Shaping a minibinder for the UPF0125 protein DEO98_04195

The target is DEO98_04195, a UPF0125 family protein from Legionellales. Its binding site spans the face of a sheet, the adjoining loops and a helix near the C terminus.

Target sequence: MHFVCALRNSMVKIEIAYVAQNQAYFYQILELPVNTTVEQALELSDIYCNFPETKTLTVGIFAKAVSRTQLLVTGDRIELYRPLTLNPKDRRKLLSKSSKKA

Starting binder sequence: QNEEEEEELEEELEEFQRKFTSMLFDLFREFKENGGNPESFRQAALEIFEEFIAEVEDDDDDDDDDDNELYYLAIEDIYNQHSDVFLKQLQ

Modelled complex:
Amino acid sequence: MHFVCALRNSMVKIEIAYVAQNQAYFYQILELPVNTTVEQALELSDIYCNFPETKTLTVGIFAKAVSRTQLLVTGDRIELYRPLTLNPKDRRKLLSKSSKKA
Amino acid sequence: QNEEEEEELEEELEEFQRKFTSMLFDLFREFKENGGNPESFRQAALEIFEEFIAEVEDDDDDDDDDDNELYYLAIEDIYNQHSDVFLKQLQ
Repeated sequence: MHFVCALRNSMVKIEIAYVAQNQAYFYQILELPVNTTVEQALELSDIYCNFPETKTLTVGIFAKAVSRTQLLVTGDRIELYRPLTLNPKDRRKLLSKSSKKA
Repeated sequence: QNEEEEEELEEELEEFQRKFTSMLFDLFREFKENGGNPESFRQAALEIFEEFIAEVEDDDDDDDDDDNELYYLAIEDIYNQHSDVFLKQLQ
């Protein structure tokens, strides 16, 4: 029992969640060694095979954008975000609002 | 200078997207674990949607109505991307 507890401390348990454009939902739980990065977890998962577009998407952990080189801890949920579809005109309207903050 | 302001707005909108998306993932996990029905999920998701809309409107009147519309469209796009998928999974 003591050795089993020590071995559990060498692993992290994480989730991967993504909603694709065609309403496909990807969800996978992985147990990985400590010092596994976000990118390594994605490579070990089924996500790139099933959703190759995710290779270039922004990734985050609980709403915070993270580097794909960030190390994982137990409880992390890797989230992948599809780009917003704002055109350049709409982006300039947002810039007009921002000028009031300066 | 306009380039810096545009980048700040894009980061703000992207952070907003991530917050809303992450909260929908949280809500879905909670309902799946607790056996919640699809209608209750839809109502809770709409409450989160309305909270984000209220944050965008921010009591500033008229001057920012067009900007609020852009945030509304972004939130609606995220909501539509995720809510129907999650409702389907709860059945």

The 91-residue binder meets the site with its first and third helices. All structures and outcomes here are model predictions, plausible but untested by experiment. Each variant mutates the parent, the best binder so far, and is compared with it.

Q: What do Glu5Lys and Glu10Gln, in the first helix, do?

A: Predicted affinity holds level, and the parent stays. Binder position 5 has no lasting contact either way. Gln10 gives up a salt bridge to target Arg91 and only brushes it, suggesting that this charge pair is dispensable.

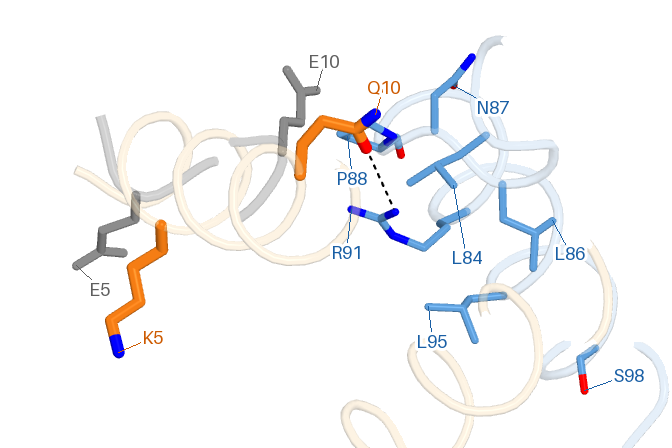
Glu10Gln and Glu5Lys with target Leu84, Arg91 and Leu95, with old side chains gray, new ones orange and target residues blue. Only one of the repeated predictions is pictured each time, with dashes for its possible hydrogen bonds; the description keeps to bonds found in a majority of the models.

Q: How does a variant with Asp64Glu in a loop and Ala74Met and Gln81Tyr in the third helix fare?

A: It matches the parent in silico and is set aside. Binder Tyr81 trades a hydrogen bond to target Arg82 for packing against target Gln21, Gln23 and Arg82, perhaps an even exchange. Binder Met74 rests on target Leu84 as alanine did, and binder Glu64 makes no lasting contact.

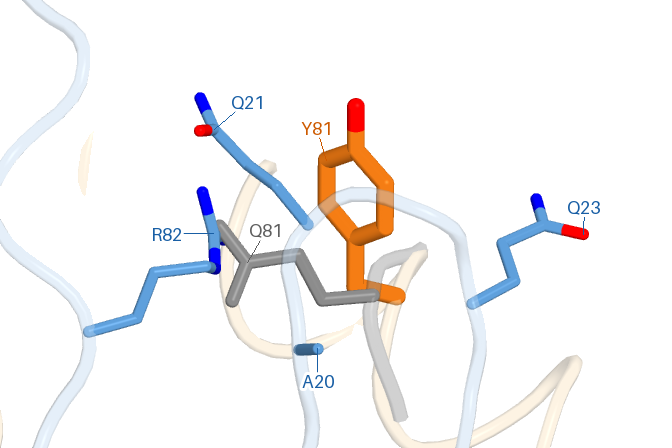
Gln81Tyr with target Gln21, Gln23 and Arg82.

Q: What follows from Glu5Tyr, Asp64Gln and Leu70Gln?

A: Predicted binding is essentially unchanged, so none is kept. In the third helix, binder Gln70 retains leucine's contact with target Leu94 but loses target Asp90. Binder Tyr5 only grazes the target helix, and Gln64 stays clear. This edge appears to tolerate a polar side chain.

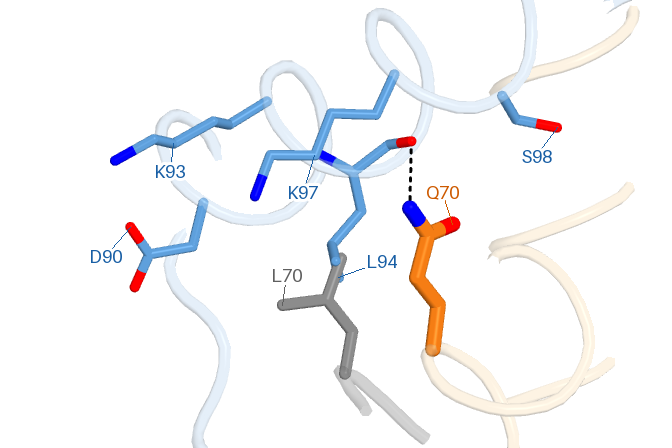
Leu70Gln with target Asp90 and Leu94.

Q: What happens with Arg18Tyr, in the first helix?

A: Predicted affinity hardly moves, and arginine stays. Both side chains lie against target Ala63, Ala65 and Tyr81. The ring adds target Thr58 but loses the hydrogen bond to the target's Ala63 backbone, so extra packing may offset the missing bond.

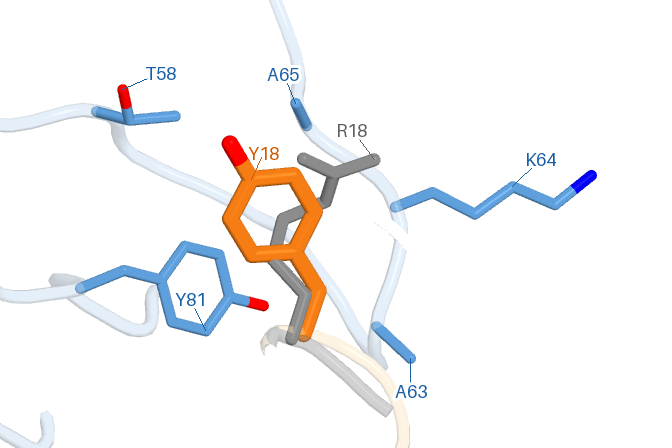
Arg18Tyr with target Thr58, Ala63, Ala65 and Tyr81.

Q: What about Glu6Leu with Asp64Glu?

A: The variant ties with the parent in silico and is dropped. Binder Glu6 merely skims target Leu95, whereas Leu6 packs against target Leu94. Binder position 64 loses a faint contact with target Lys97. Pairing leucines is chemically reasonable, but brings no evident gain here.

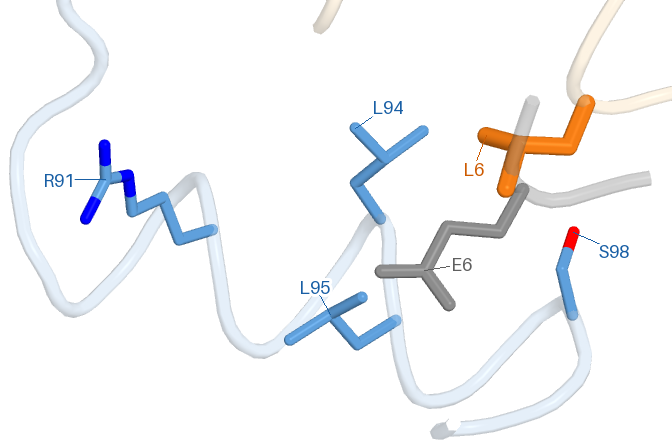
Glu6Leu with target Leu94 and Leu95.

Q: How do Gln17Tyr, Ser22Asp and Tyr71Trp affect the complex?

A: Together they are predicted to destabilize it, and are discarded. Binder Ser22 hydrogen-bonds to target Arg77, Glu79 and the Ala63 backbone. Aspartate forms a salt bridge with that arginine but puts negative charge beside the glutamate, a plausible though unisolated cause. Binder Tyr17 keeps its bond to the target's Arg82 backbone and adds packing on target Tyr81, while binder Trp71 scarcely reaches the target.

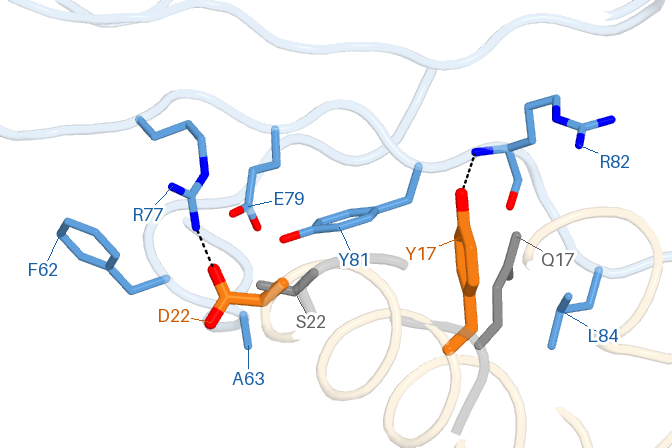
Ser22Asp and Gln17Tyr with target Arg77, Glu79, Tyr81 and Arg82.

Q: What comes of Leu9Val, Ser22His and Asp26Trp, all in the first helix?

A: Predicted affinity is about the same, and the parent stands. Binder His22 still hydrogen-bonds to target Glu79, so this position can apparently hold something larger than serine. The shorter Val9 loses target Leu94 and Leu95, and Trp26 forfeits the salt bridge to target Arg77, with no net cost.

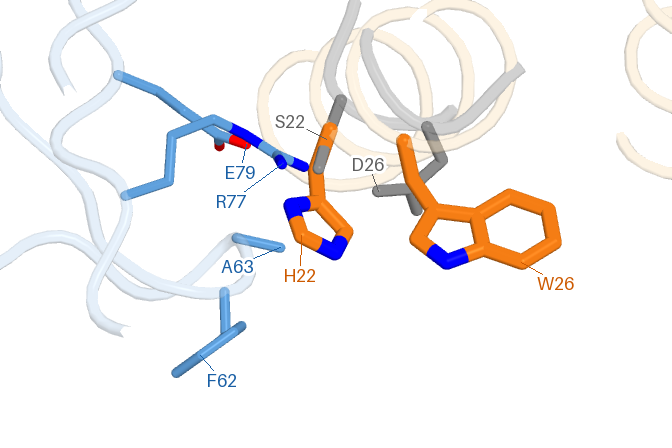
Ser22His and Asp26Trp with target Phe62, Ala63, Arg77 and Glu79.

Q: What is the effect of Asn2Ser and Lys19Glu, in the same helix?

A: This variant outperforms the parent in silico and replaces it. Binder position 2 has no lasting contact, and position 19 only brushes target Ala63 with either charge. Binder Leu70 gains contact with target Leu86, but the mutated residues' own contacts do not explain the gain.

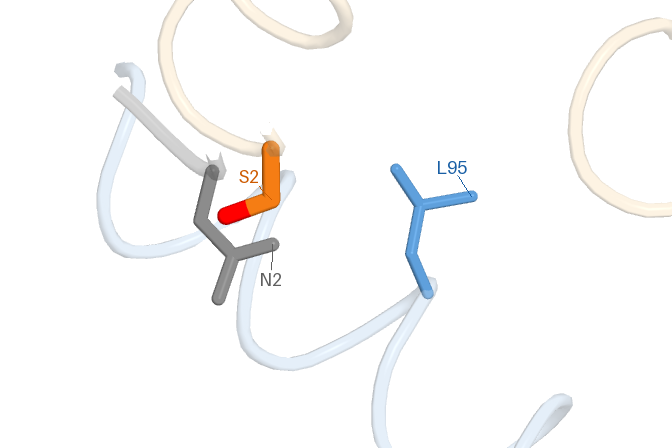
Asn2Ser with target Leu95.

Q: How does Glu14Leu, also in the first helix, fare?

A: It is predicted to weaken binding and is rejected. Leucine packs against target Leu84, which glutamate only grazed, but binder Gln17 loses that same partner and binder Leu70 leaves target Leu86. The new hydrophobic contact may come at the expense of existing ones.

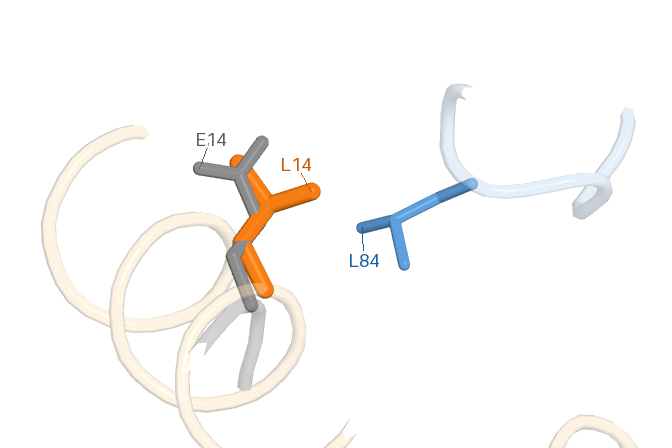
Glu14Leu with target Leu84.

Q: What do Glu10Gln, Glu19Asp and Phe25Leu do together?

A: Predicted affinity falls, so the parent remains. Binder Phe25 lies across target Ala17, Val19, Arg77 and Glu79 on the sheet. Leucine loses target Val19, though it touches target Tyr25. Binder Gln10 reduces the salt bridge with target Arg91 to a hydrogen bond, and Asp19 remains marginal. Since Glu10Gln was tolerated earlier, the lost ring is a reasonable suspect.

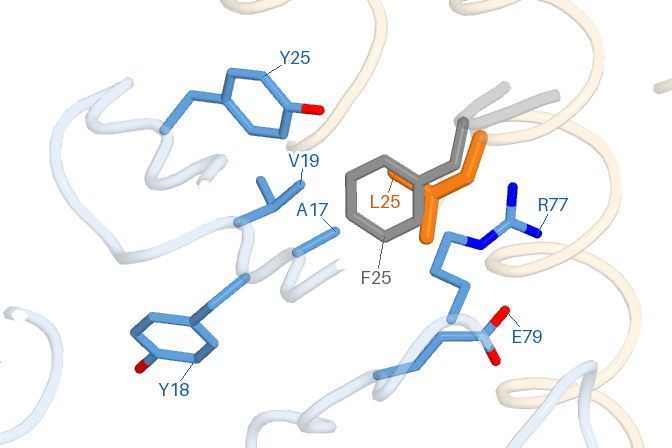
Phe25Leu with target Ala17, Val19, Tyr25, Arg77 and Glu79.

Q: What does His82Tyr, in the third helix, do?

A: Predicted affinity rises, and this variant becomes the parent. Tyrosine keeps histidine's contact with target Val19 and also reaches target Arg82. The larger ring probably covers this patch better. The gain comes even though binder Glu10 loses its salt bridge and binder Leu70 loses packing.

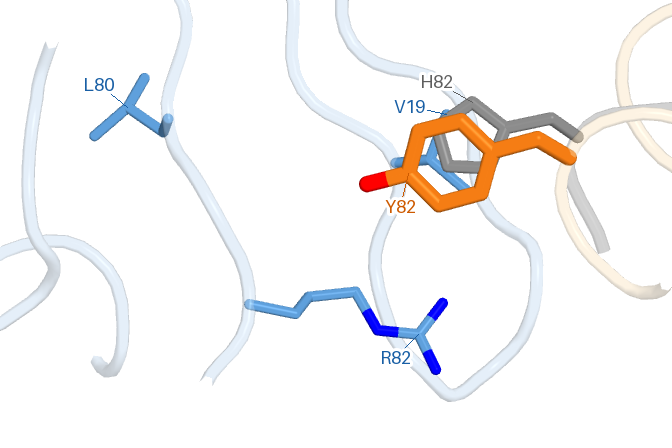
His82Tyr with target Val19 and Arg82.

Q: How do Glu6Ala and the second-helix mutations Ser40Gly and Gln43Lys compare with the parent?

A: They perform about equally in silico and are not retained. Binder Ala6 gains a backbone hydrogen bond to target Ser98, while positions 40 and 43 stay out of contact. The salt bridge from binder Glu10 to target Arg91 returns without apparent benefit.

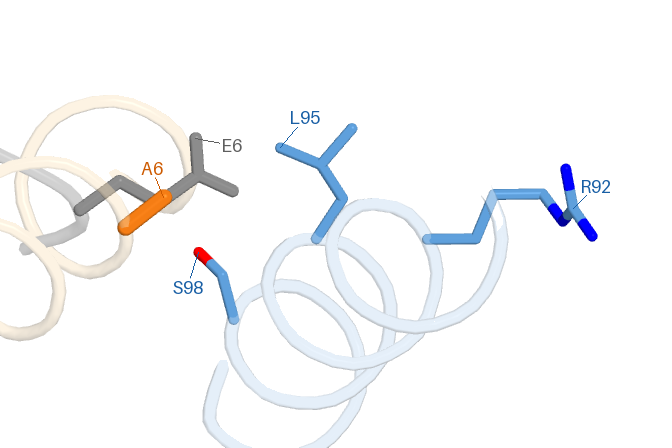
Glu6Ala with target Arg92, Leu95 and Ser98.

Q: What results from Phe25Val and Gln81Trp?

A: Predicted affinity falls sharply, and both are discarded. The binder shifts on the target. Its Val25 keeps target Ala17 and Arg77 but loses target Tyr18 and Glu79, while its Trp81 replaces the hydrogen bond to target Arg82 with packing. Neither mutation is isolated, but both variants that shrink binder Phe25 suffer, suggesting that the sheet needs a broad ring.

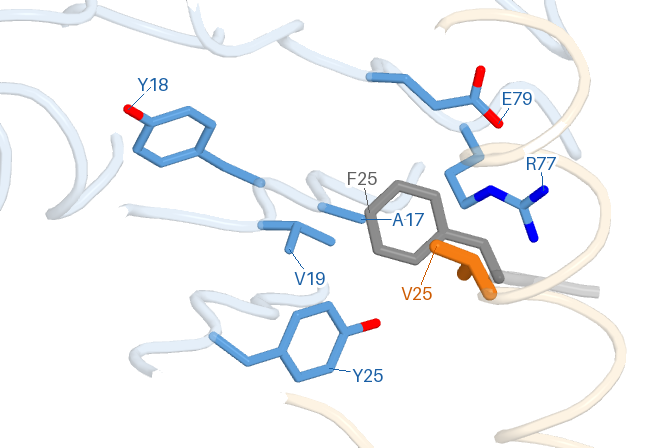
Phe25Val with target Ala17, Tyr18, Arg77 and Glu79.

Q: What happens when Glu6Ala is paired with Glu12Leu, in the first helix?

A: The variant badly underperforms in silico and is dropped. Neither position contacts the target steadily, before or after, so direct contacts offer no explanation. A salt bridge from binder Asp77 to target Arg82 disappears. Glu6Ala was tolerated before, which casts suspicion on Glu12Leu or the combination.

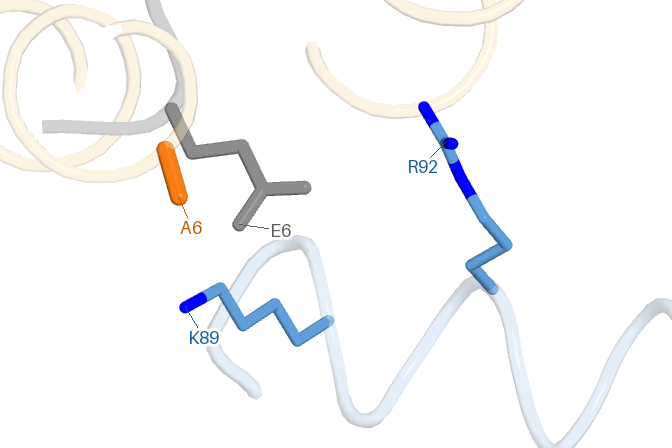
Glu6Ala with target Lys89 and Arg92.

Q: And when Glu6Ala is paired with Lys88Arg, in the third helix?

A: The pair is predicted to weaken binding greatly, and the parent stays. Binder Ala6 makes no lasting contact. Arg88 hydrogen-bonds to target Gln23, which lysine only skimmed, but binder Val85 and Phe86 both lose target Val19. The new bond may draw the helix away from more valuable hydrophobic packing.

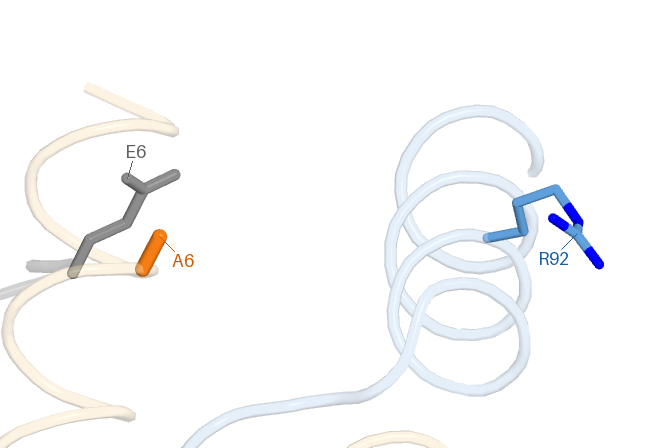
Glu6Ala with target Arg92.

Q: What do Thr21Ile and Asp26Ser in the first helix, with Asp58Glu in the second, do?

A: They are predicted to stabilize the complex, and all are kept. Binder Ile21 packs on target Tyr81 as threonine did, offering the ring a more hydrophobic surface. Binder Ser26 swaps the salt bridge to target Arg77 for a hydrogen bond, and Glu58 makes no contact. Binder Arg29 exchanges a salt bridge with target Glu15 for packing and hydrogen bonding with target Tyr27. The bridge from binder Asp77 is lost here too, so it seems inessential. No mutation can be credited alone.

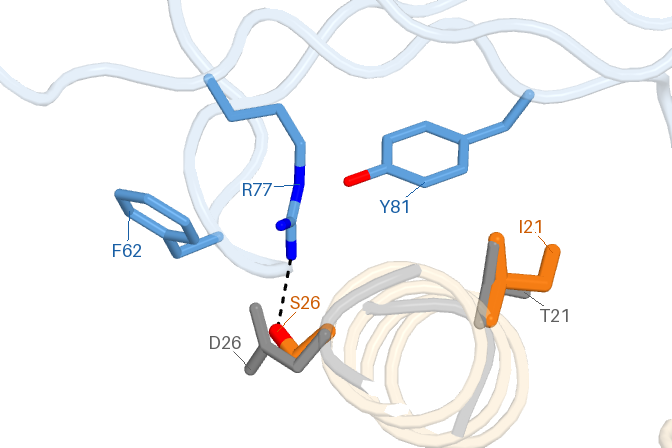
Asp26Ser and Thr21Ile with target Phe62, Arg77 and Tyr81.

This last variant is the best overall, far outperforming the starting binder in silico, with a confidently modelled interface. It carries Asn2Ser, Lys19Glu, Thr21Ile, Asp26Ser, Asp58Glu and His82Tyr.

Final binder sequence: QSEEEEEELEEELEEFQREFISMLFSLFREFKENGGNPESFRQAALEIFEEFIAEVEEDDDDDDDDDNELYYLAIEDIYNQYSDVFLKQLQ

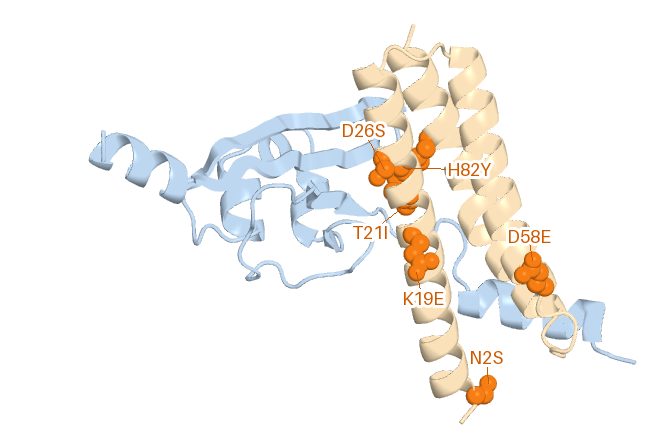
The final complex, with the target pale blue, the binder pale orange and side chains that differ from the start as orange spheres.

The predictions favor a binder that covers the target's sheet with aromatic and hydrophobic side chains. Binder Phe25 spreads over target Ala17, Val19 and their neighbors. Binder Tyr82, the only gain traced to a single mutation, joins Val85 and Phe86 around target Val19, while binder Phe28 and Phe86 meet target Tyr25. Binder Ile21 and a long or aromatic residue at position 18 suit target Tyr81. Near target Arg77 and Glu79, uncharged hydrogen-bonding residues such as binder Ser22 and Ser26 fit well, and several salt bridges appear expendable.

The predictions disfavor leucine at binder position 14 and, less certainly because other mutations came along, a smaller residue at 25, negative charge at 22, leucine at 12 and arginine at 88. A new contact seems worth little if it disturbs the packing already in place.